Interviewer: The target is a DUF2384 domain-containing protein from Aeromonas: MPCDPLGAHQWIVAGVAPDIVYRLAELMKTDVGTVCQWADIGQSTLARKLRIAAPLSISQGARVYGVAQALDAALVFHRNDTVKTLSWLNRTAWGLGGVAPAKLLATPMGVQAVVDLVGRIRHGVCL

The starting binder is a nanobody, numbered sequentially along its chain: DVQLQASGGGSVQAGGSLRLSCVASQNDISTYIAGWYRQVPGSQRERVALILLFLTSYAGSVEGRFTISRDNAKNSIYLQMNNLKPEDSAVYYCRADSGREYWGQGTQVTVSS

In silico complex, binder last:
């Protein structure tokens, strides 16, 4: 079963605060540059939006949401081990045509491919 | 500013359960990173569990025993602590952060063998 797609839509169109990128990096014990690469958000663009308190664009917010979906699936697969999860995200996978999962996170189709690789779509786990 | 009020601590025998609550006021924290930390005297405060949107993260020592959750309607976060061990004894603090960090006052958890 999918996550709550109406709630996700509403969160994205309301304007996602750019601080979310820092909070994802904190949760994953990684750096902001890495999360920016996953979501295809320029670090200079992020810095400007933080400085002027402007929200992420709808497309940027949607990419951040997709990154969160893939991270959730990968963390569950690795039993909440952030070190193993980060290592796995950077490793090429035959099930992804020889591409690392980290390279696929900026599109909804790529996110779906990563989620499918680590198992069945997580059913309704959306907080 | 956000004010956080933690509660739910107490004494319990090993193997028991407790549920911690942290209620926020002044601002809605539904989009903040939030979580629980714990500290024993003479040690640094350690990260126990974090929640951001639907993402949760746990310290290895509590994985499978503790569950963090959020109730946005009550502007609250919770920590369900099951199968408690004496080494879980500590003062537990809640935190919320969206660029500025806020802490609740501690609540004592004591687990006797």
């Amino acid at each position: 079963m999918p996550c709550d797609p109406l709630g996700a839509h509403q969160w994205i169109v309301a304007g996602v605060a750019p601080d979310i990128v820092y909070r994802l990096a904190e949760l994953m014990k990684t750096d902001v540059g890495t999360v920016c690469q996953w979501a295809d958000i320029g670090q200079s663009t992020l810095a400007r939006k933080l400085r002027i308190a402007a929200p992420l664009s709808i497309s940027q917010g949607a990419r951040v949401y997709g990154v969160a979906q893939a991270l959730d699936a990968a963390l569950v697969f690795h039993r909440n081990d952030t070190v193993k999860t980060l290592s796995w995200l950077n490793r090429t996978a035959w099930g992804l045509g020889g591409v690392a999962p980290a390279k696929l996170l900026a599109t909804p189709m790529g996110v779906q491919a990563v989620v499918d690789l680590v198992g069945r779509i997580r059913h309704g786990v959306c907080l | 500013d956000v004010q956080l009020q933690a509660s739910g601590g107490g004494s319990v025998q090993a193997g028991g359960s407790l549920r911690l609550s942290c209620v926020a006021s002044q601002n809605d924290i539904s989009t903040y990173i939030a979580g629980w930390y714990r500290q024993v005297p003479g040690s640094q405060r350690e990260r126990v569990a974090l929640i951001l949107l639907f993402l949760t993260s746990y310290a290895g020592s509590v994985e499978g025993r503790f569950t963090i959750s959020r109730d946005n309607a009550k502007n609250s976060i919770y920590l369900q602590m099951n199968n408690l061990k004496p080494e879980d004894s500590a003062v537990y603090y809640c935190r919320a952060d969206s660029g500025r960090e806020y802490w609740g006052q501690g609540t004592q958890v004591t687990v006797s063998s």

How does it sit?

Designer: Every structure and binding effect here is a model prediction, not an experimental finding. The binder's CDR2 loop lays Leu52, Leu53, Phe54 and Leu55 against the target's helices. Ile33 in CDR1 meets target Arg23 and Glu26, which form salt bridges with CDR3's Asp97 and Arg95, respectively. Framework Arg47 hydrogen-bonds to the target backbone at Glu26 and Leu27. This design is our first incumbent, the best so far, on which each change is made.

Interviewer: After F54W, does the binder hold the target more or less avidly?

Designer: Apparently neither; predicted binding is about the same. Phe54 rests on target Ala68, Gln69, Asp72 and Cys126. Tryptophan gives up Cys126, reaches Pro2, Cys3 and Tyr65, and hydrogen-bonds to Asp72. The site seems to accept either aromatic ring, and phenylalanine stays.

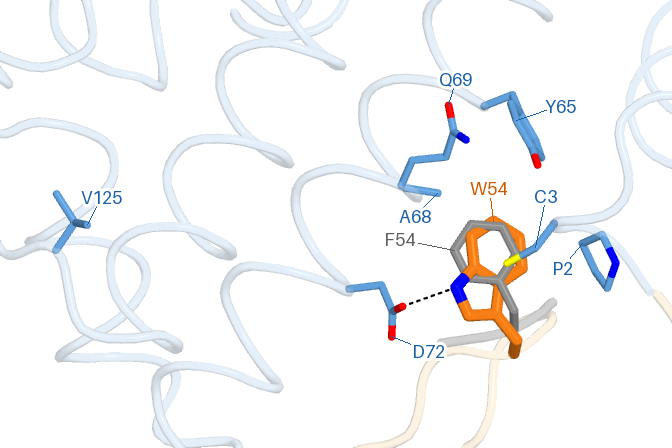
F54W near target Tyr65, Ala68, Gln69 and Asp72, with the old side chain gray, the new one orange and target residues blue. These views use one predicted model apiece and draw its polar contacts as dashes; some don't hold up in repeat predictions, and the text doesn't count them.

Interviewer: Weaker or stronger with S98Y?

Designer: Much weaker, by prediction. Ser98 in CDR3 only grazes target Asp19, and with tyrosine there is no reliable placement of the binder. A bulky ring may not fit, though so slight a contact explains little.

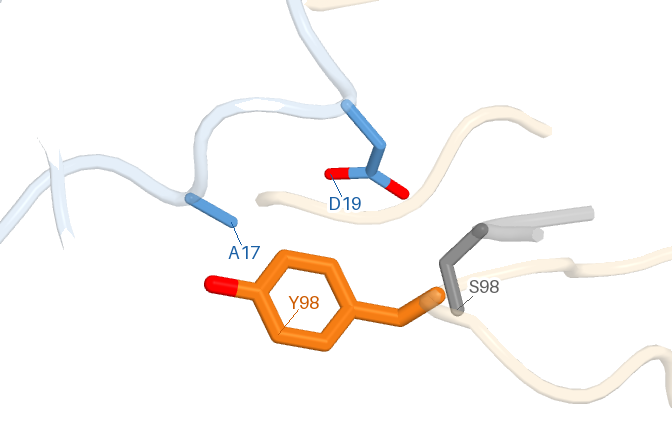
S98Y beside target Ala17 and Asp19.

Interviewer: Where does the I33L mutant stand relative to the incumbent?

Designer: Ahead in predicted binding, so it becomes the incumbent. Leucine keeps isoleucine's contacts with target Arg23 and Glu26 and adds Leu27. Branching farther from the backbone probably helps it reach that nonpolar side chain. Elsewhere, binder Gly99 gains a backbone hydrogen bond to target Asp19, although binder Asp97 now lies near the like-charged Glu26.

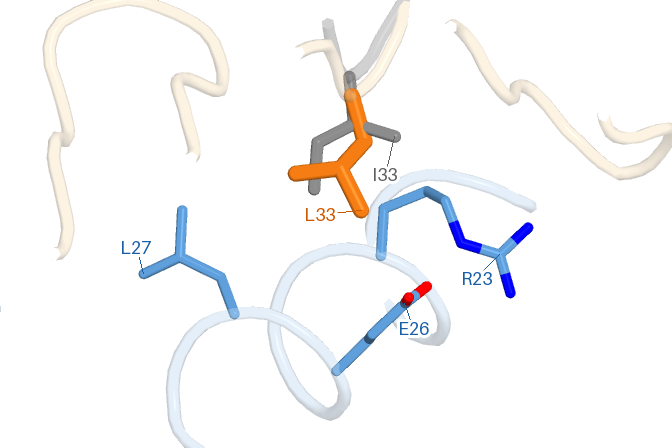
I33L with target Arg23, Glu26 and Leu27.

Interviewer: Does the L52F mutant bind less well than the new incumbent?

Designer: Yes, it is expected to bind far less well. Leu52 nestles against Ile20, Arg23 and Leu24 on a target helix, while the mutant has no dependable docked position. Phenylalanine is hydrophobic too, so I suspect its flat, rigid shape is the problem.

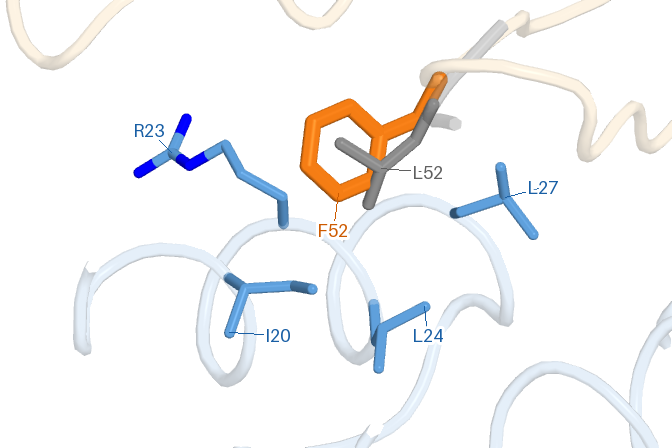
L52F among target Ile20, Arg23, Leu24 and Leu27.

Interviewer: Is binding diminished with L53F?

Designer: Yes, greatly, in the model. Phenylalanine touches the same target residues as leucine, Met1, Trp11 and Ile20, but binder Gly99 loses its hydrogen bond to target Asp19. The ring may nudge the binder out of position; the local contacts alone don't explain the drop.

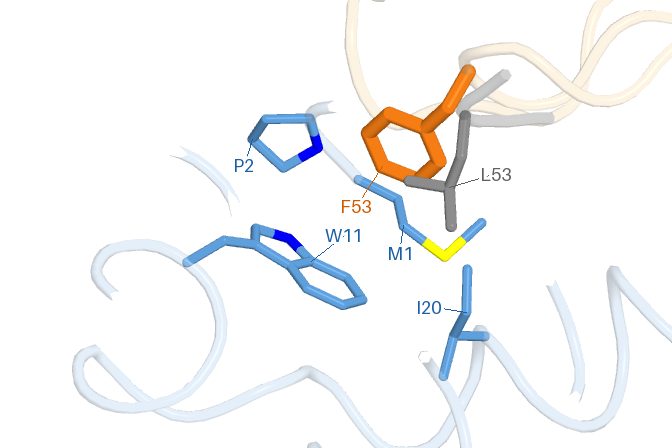
L53F with target Met1, Trp11 and Ile20.

Interviewer: Can G99P be regarded as beneficial for engaging the target?

Designer: No, it is predicted to be highly detrimental. Gly99's backbone hydrogen bond to target Asp19 gives way to a glancing contact, and binder Leu52 and Leu53 both lose target Ile20. Proline lacks a backbone NH and stiffens the loop, either of which could disturb the fit.

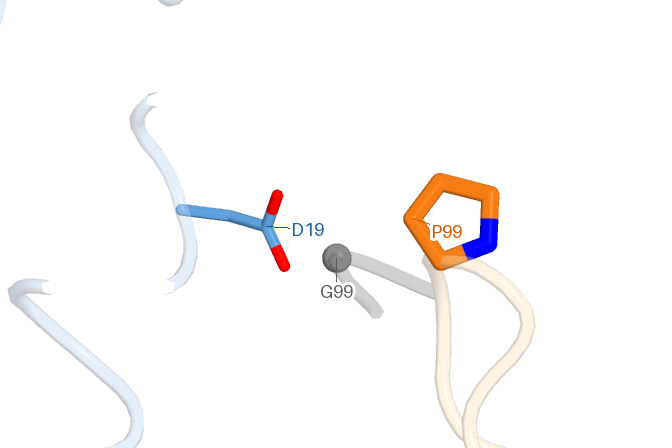
G99P near target Asp19, with the old binder laid onto the new pose.

Interviewer: After S57V, is binding more or less avid?

Designer: More avid, the prediction suggests. Ser57 in CDR2 touches only target Leu27, whereas valine also reaches Leu75 and Thr82. Binder Leu52 gains Leu27 as well. Trading a hydroxyl for methyl groups plausibly suits this largely nonpolar patch. The incumbent now carries I33L and S57V.

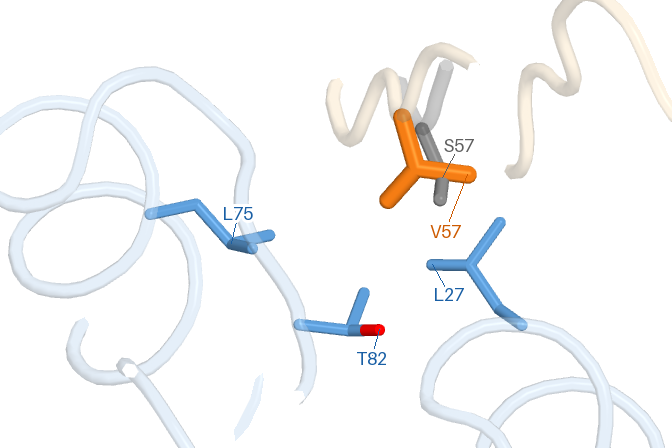
S57V with target Leu27, Leu75 and Thr82.

Interviewer: Weaker or stronger with L33T?

Designer: Far weaker, as modelled. Leucine spans target Arg23, Glu26 and Leu27, but threonine merely brushes Arg23, and binder Arg47 loses its side-on contact with Leu27. Threonine branches early, like the original isoleucine, and is shorter and more polar, so this position seems to need nonpolar reach.

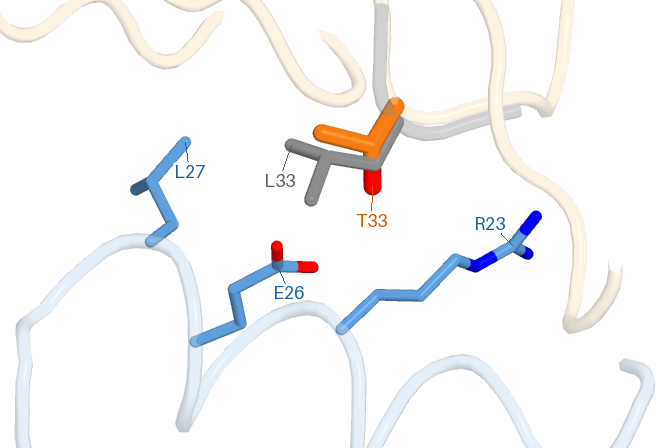
L33T with target Arg23, Glu26 and Leu27.

Interviewer: Where does L52G stand against the incumbent?

Designer: Far behind in predicted binding, with no trustworthy pose. Glycine removes the side chain that covers target Ile20, Arg23, Leu24 and Leu27. That probably leaves a gap in the interface and loosens CDR2.

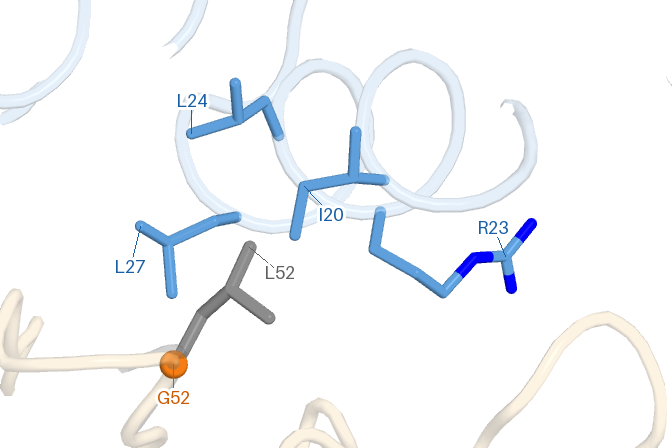
L52G laid onto the earlier design's pose, near target Ile20, Arg23, Leu24 and Leu27.

Interviewer: Does the F54I mutant bind less well?

Designer: Yes, less well, by prediction. In this incumbent, Phe54 spreads over target Met1, Cys3, Tyr65, Ala68, Gln69 and Asp72. Isoleucine keeps only Asp72, and binder Leu52 loses target Leu27. Since tryptophan held level, a broad aromatic face seems to matter here.

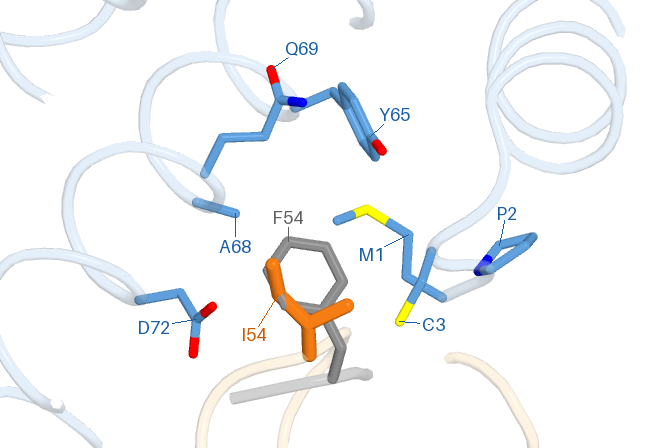
F54I near target Met1, Cys3, Tyr65, Ala68, Gln69 and Asp72.

Interviewer: Is binding diminished with L52P?

Designer: Yes, predicted binding falls steeply, and the binder finds no convincing position. Proline's ring curls back onto the backbone, so it probably cannot reach across target Ile20, Arg23, Leu24 and Leu27 as leucine does. It may also bend the loop.

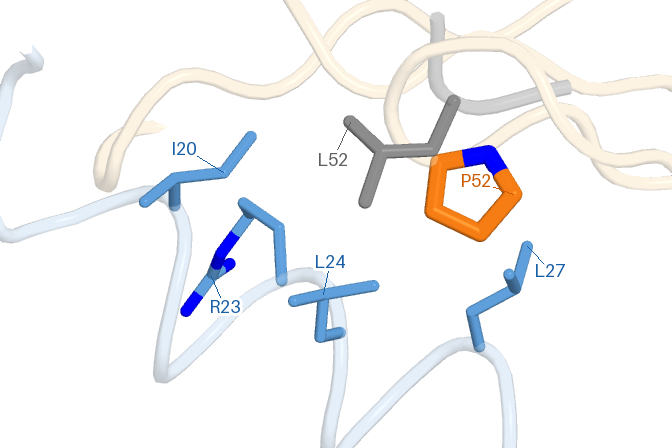
L52P laid onto the earlier design's pose, near target Ile20, Arg23, Leu24 and Leu27.

Interviewer: Is Y58F beneficial?

Designer: No, it is predicted to be inconsequential. Either ring at this CDR2 position leans on Asn80 in a target loop, so the hydroxyl appears to add little. Tyrosine stays.

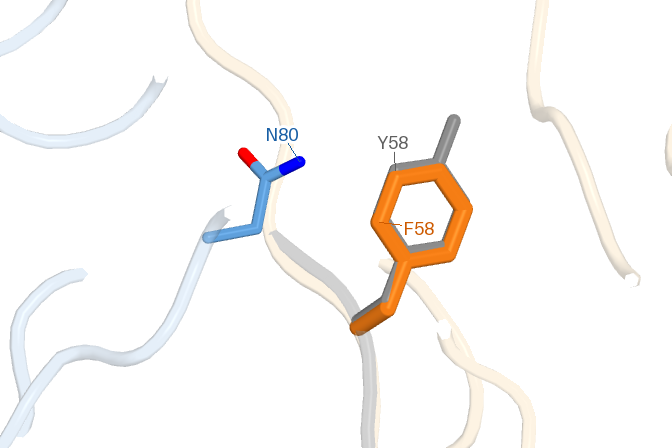
Y58F beside target Asn80.

Interviewer: After L53I, more or less avid?

Designer: Much less avid, the model suggests. Leucine sits against target Met1, Trp11 and Ile20, but the mutant cannot be placed with confidence. Isoleucine is the same size with a different branch point. Together with phenylalanine's result, that implies a site selective for shape.

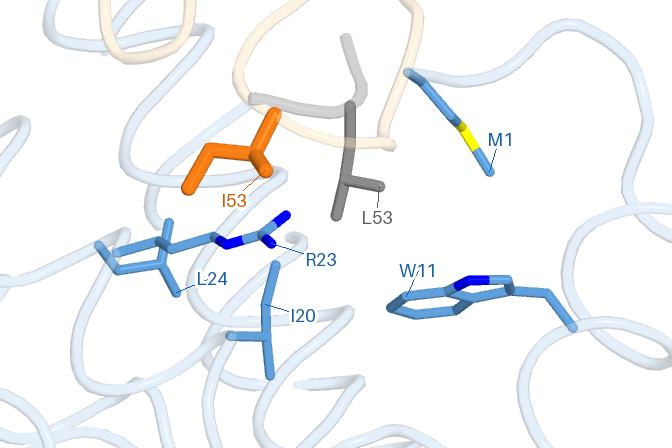
L53I near target Met1, Trp11 and Ile20.

Interviewer: Weaker or stronger with L55E?

Designer: Much weaker in prediction, with no settled pose. Leu55 lies among target Leu27, Ala68, Leu71 and Asp72. Glutamate would bring a negative charge into mostly oily surroundings and next to an aspartate, both likely to be costly.

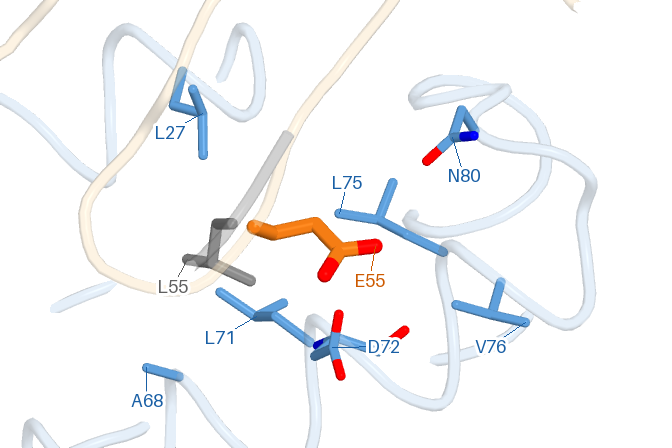
L55E laid onto the earlier design's pose, near target Leu27, Ala68, Leu71 and Asp72.

Interviewer: Where does the D97N mutant stand?

Designer: About level with the incumbent in computed binding. Aspartate forms a salt bridge with target Arg23 but sits near the negative Glu26. Asparagine still touches Arg23 and hydrogen-bonds to Glu26, while binder Arg47 stops resting against target Leu27. Losing both an attraction and a repulsion may roughly cancel out. Aspartate stays.

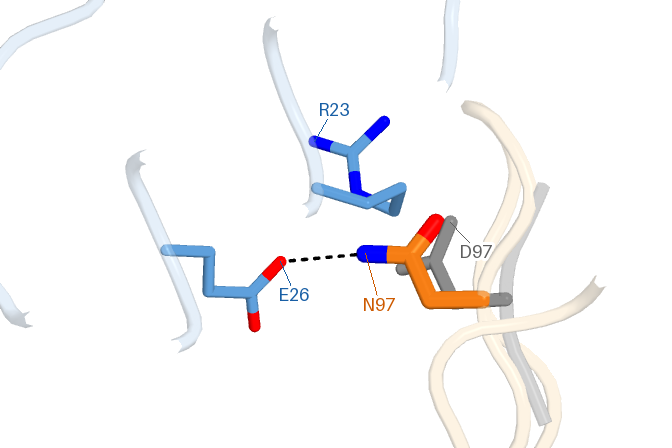
D97N with target Arg23 and Glu26.

Interviewer: Does the L52W mutant bind less well?

Designer: Yes, far less well, as predicted by the model. Tryptophan keeps target Ile20, Arg23 and Leu24 but swaps Leu27 for Met1. Binder Leu33 and Arg47 also stop resting on Leu27, and binder Leu53 loses target Trp11. New hydrogen bonds from binder Thr56 and the Tyr58 backbone to target Asn80 don't compensate. The large ring seems to shift the binder off its hydrophobic contacts.

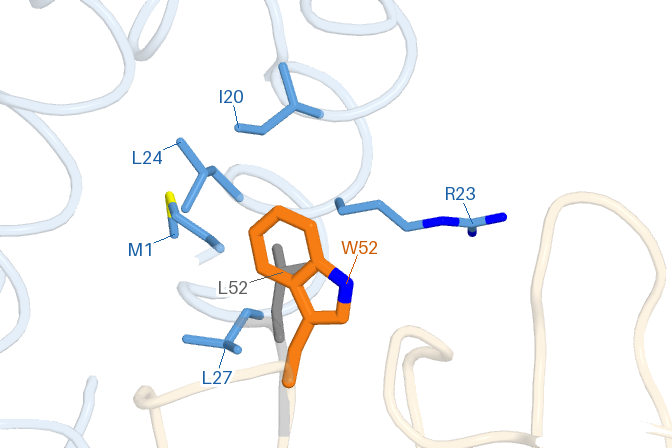
L52W with target Met1, Ile20, Arg23, Leu24 and Leu27.

Interviewer: Is binding diminished with Y58L?

Designer: No, it is expected to be essentially undiminished. Leucine takes over tyrosine's contact with target Asn80, though binder Leu52 loses target Leu27. Apparently this position needs no ring. The incumbent is unchanged.

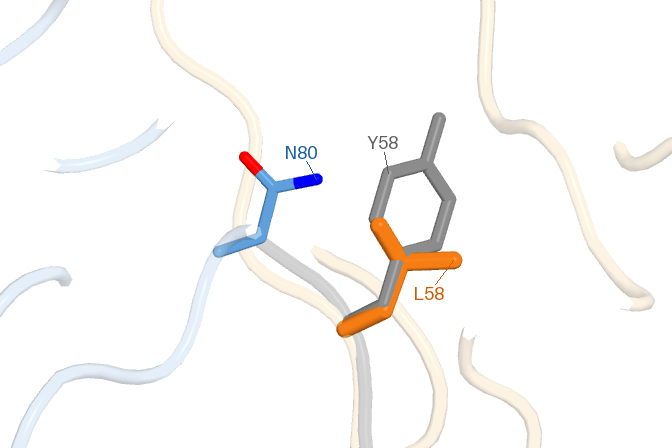
Y58L beside target Asn80.

Interviewer: Can L52I be regarded as beneficial?

Designer: No, it is detrimental in the prediction, though less so than the other changes there. Isoleucine keeps target Ile20, Arg23, Leu24 and Leu27. However, binder Leu33 loses target Glu26 and Leu27, and binder Val57 loses target Thr82. The earlier branch probably alters how these neighbours sit.

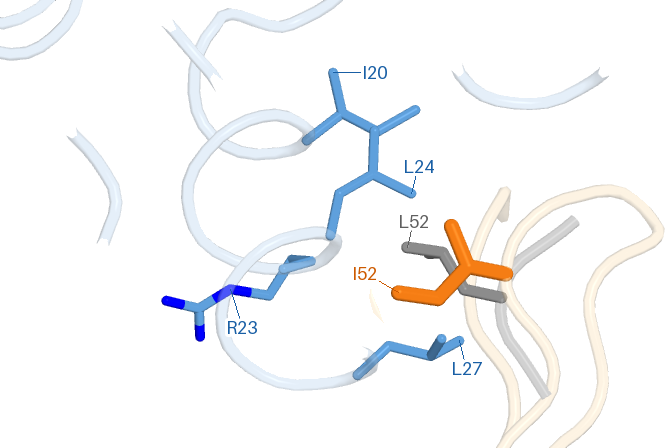
L52I among target Ile20, Arg23, Leu24 and Leu27.

Interviewer: Which design is best overall?

Designer: The one carrying I33L and S57V, whose interface is confidently modelled and whose predicted binding is far better than the start's: DVQLQASGGGSVQAGGSLRLSCVASQNDISTYLAGWYRQVPGSQRERVALILLFLTVYAGSVEGRFTISRDNAKNSIYLQMNNLKPEDSAVYYCRADSGREYWGQGTQVTVSS

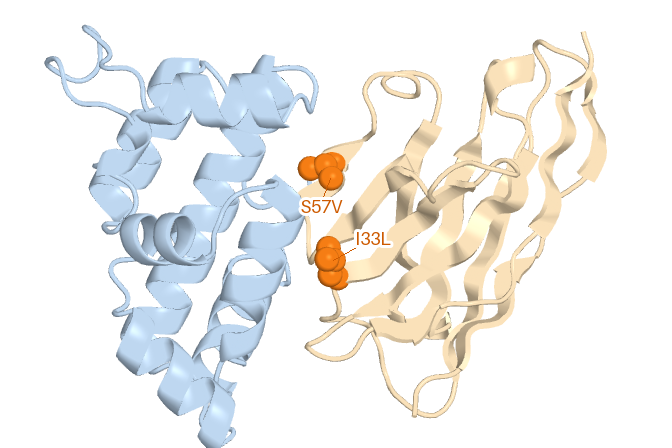
The whole final complex, with the target pale blue, the binder pale orange and the side chains changed by I33L and S57V as orange spheres.

Interviewer: What does this target want from a binder?

Designer: The predictions favor closely fitted nonpolar side chains around target Leu27 and the nearby helices, supplied mainly by CDR2. On the binder, they favor leucine at 33 for reach, valine over serine at 57, an aromatic ring at 54, and leucine at 52, 53 and 55. Positions 52 and 53 look especially particular, since even isoleucine loses ground.

Among polar contacts, the best model retains binder Arg47 on the target backbone, Arg95 paired with target Glu26, and Gly99 bonded to target Asp19. Binder position 97 accepts aspartate or asparagine, and 58 accepts tyrosine, phenylalanine or leucine. The predictions argue against rings at 52 and 53, glycine at 52, threonine at 33, isoleucine at 54, negative charge at 55, tyrosine at 98 and proline at 99.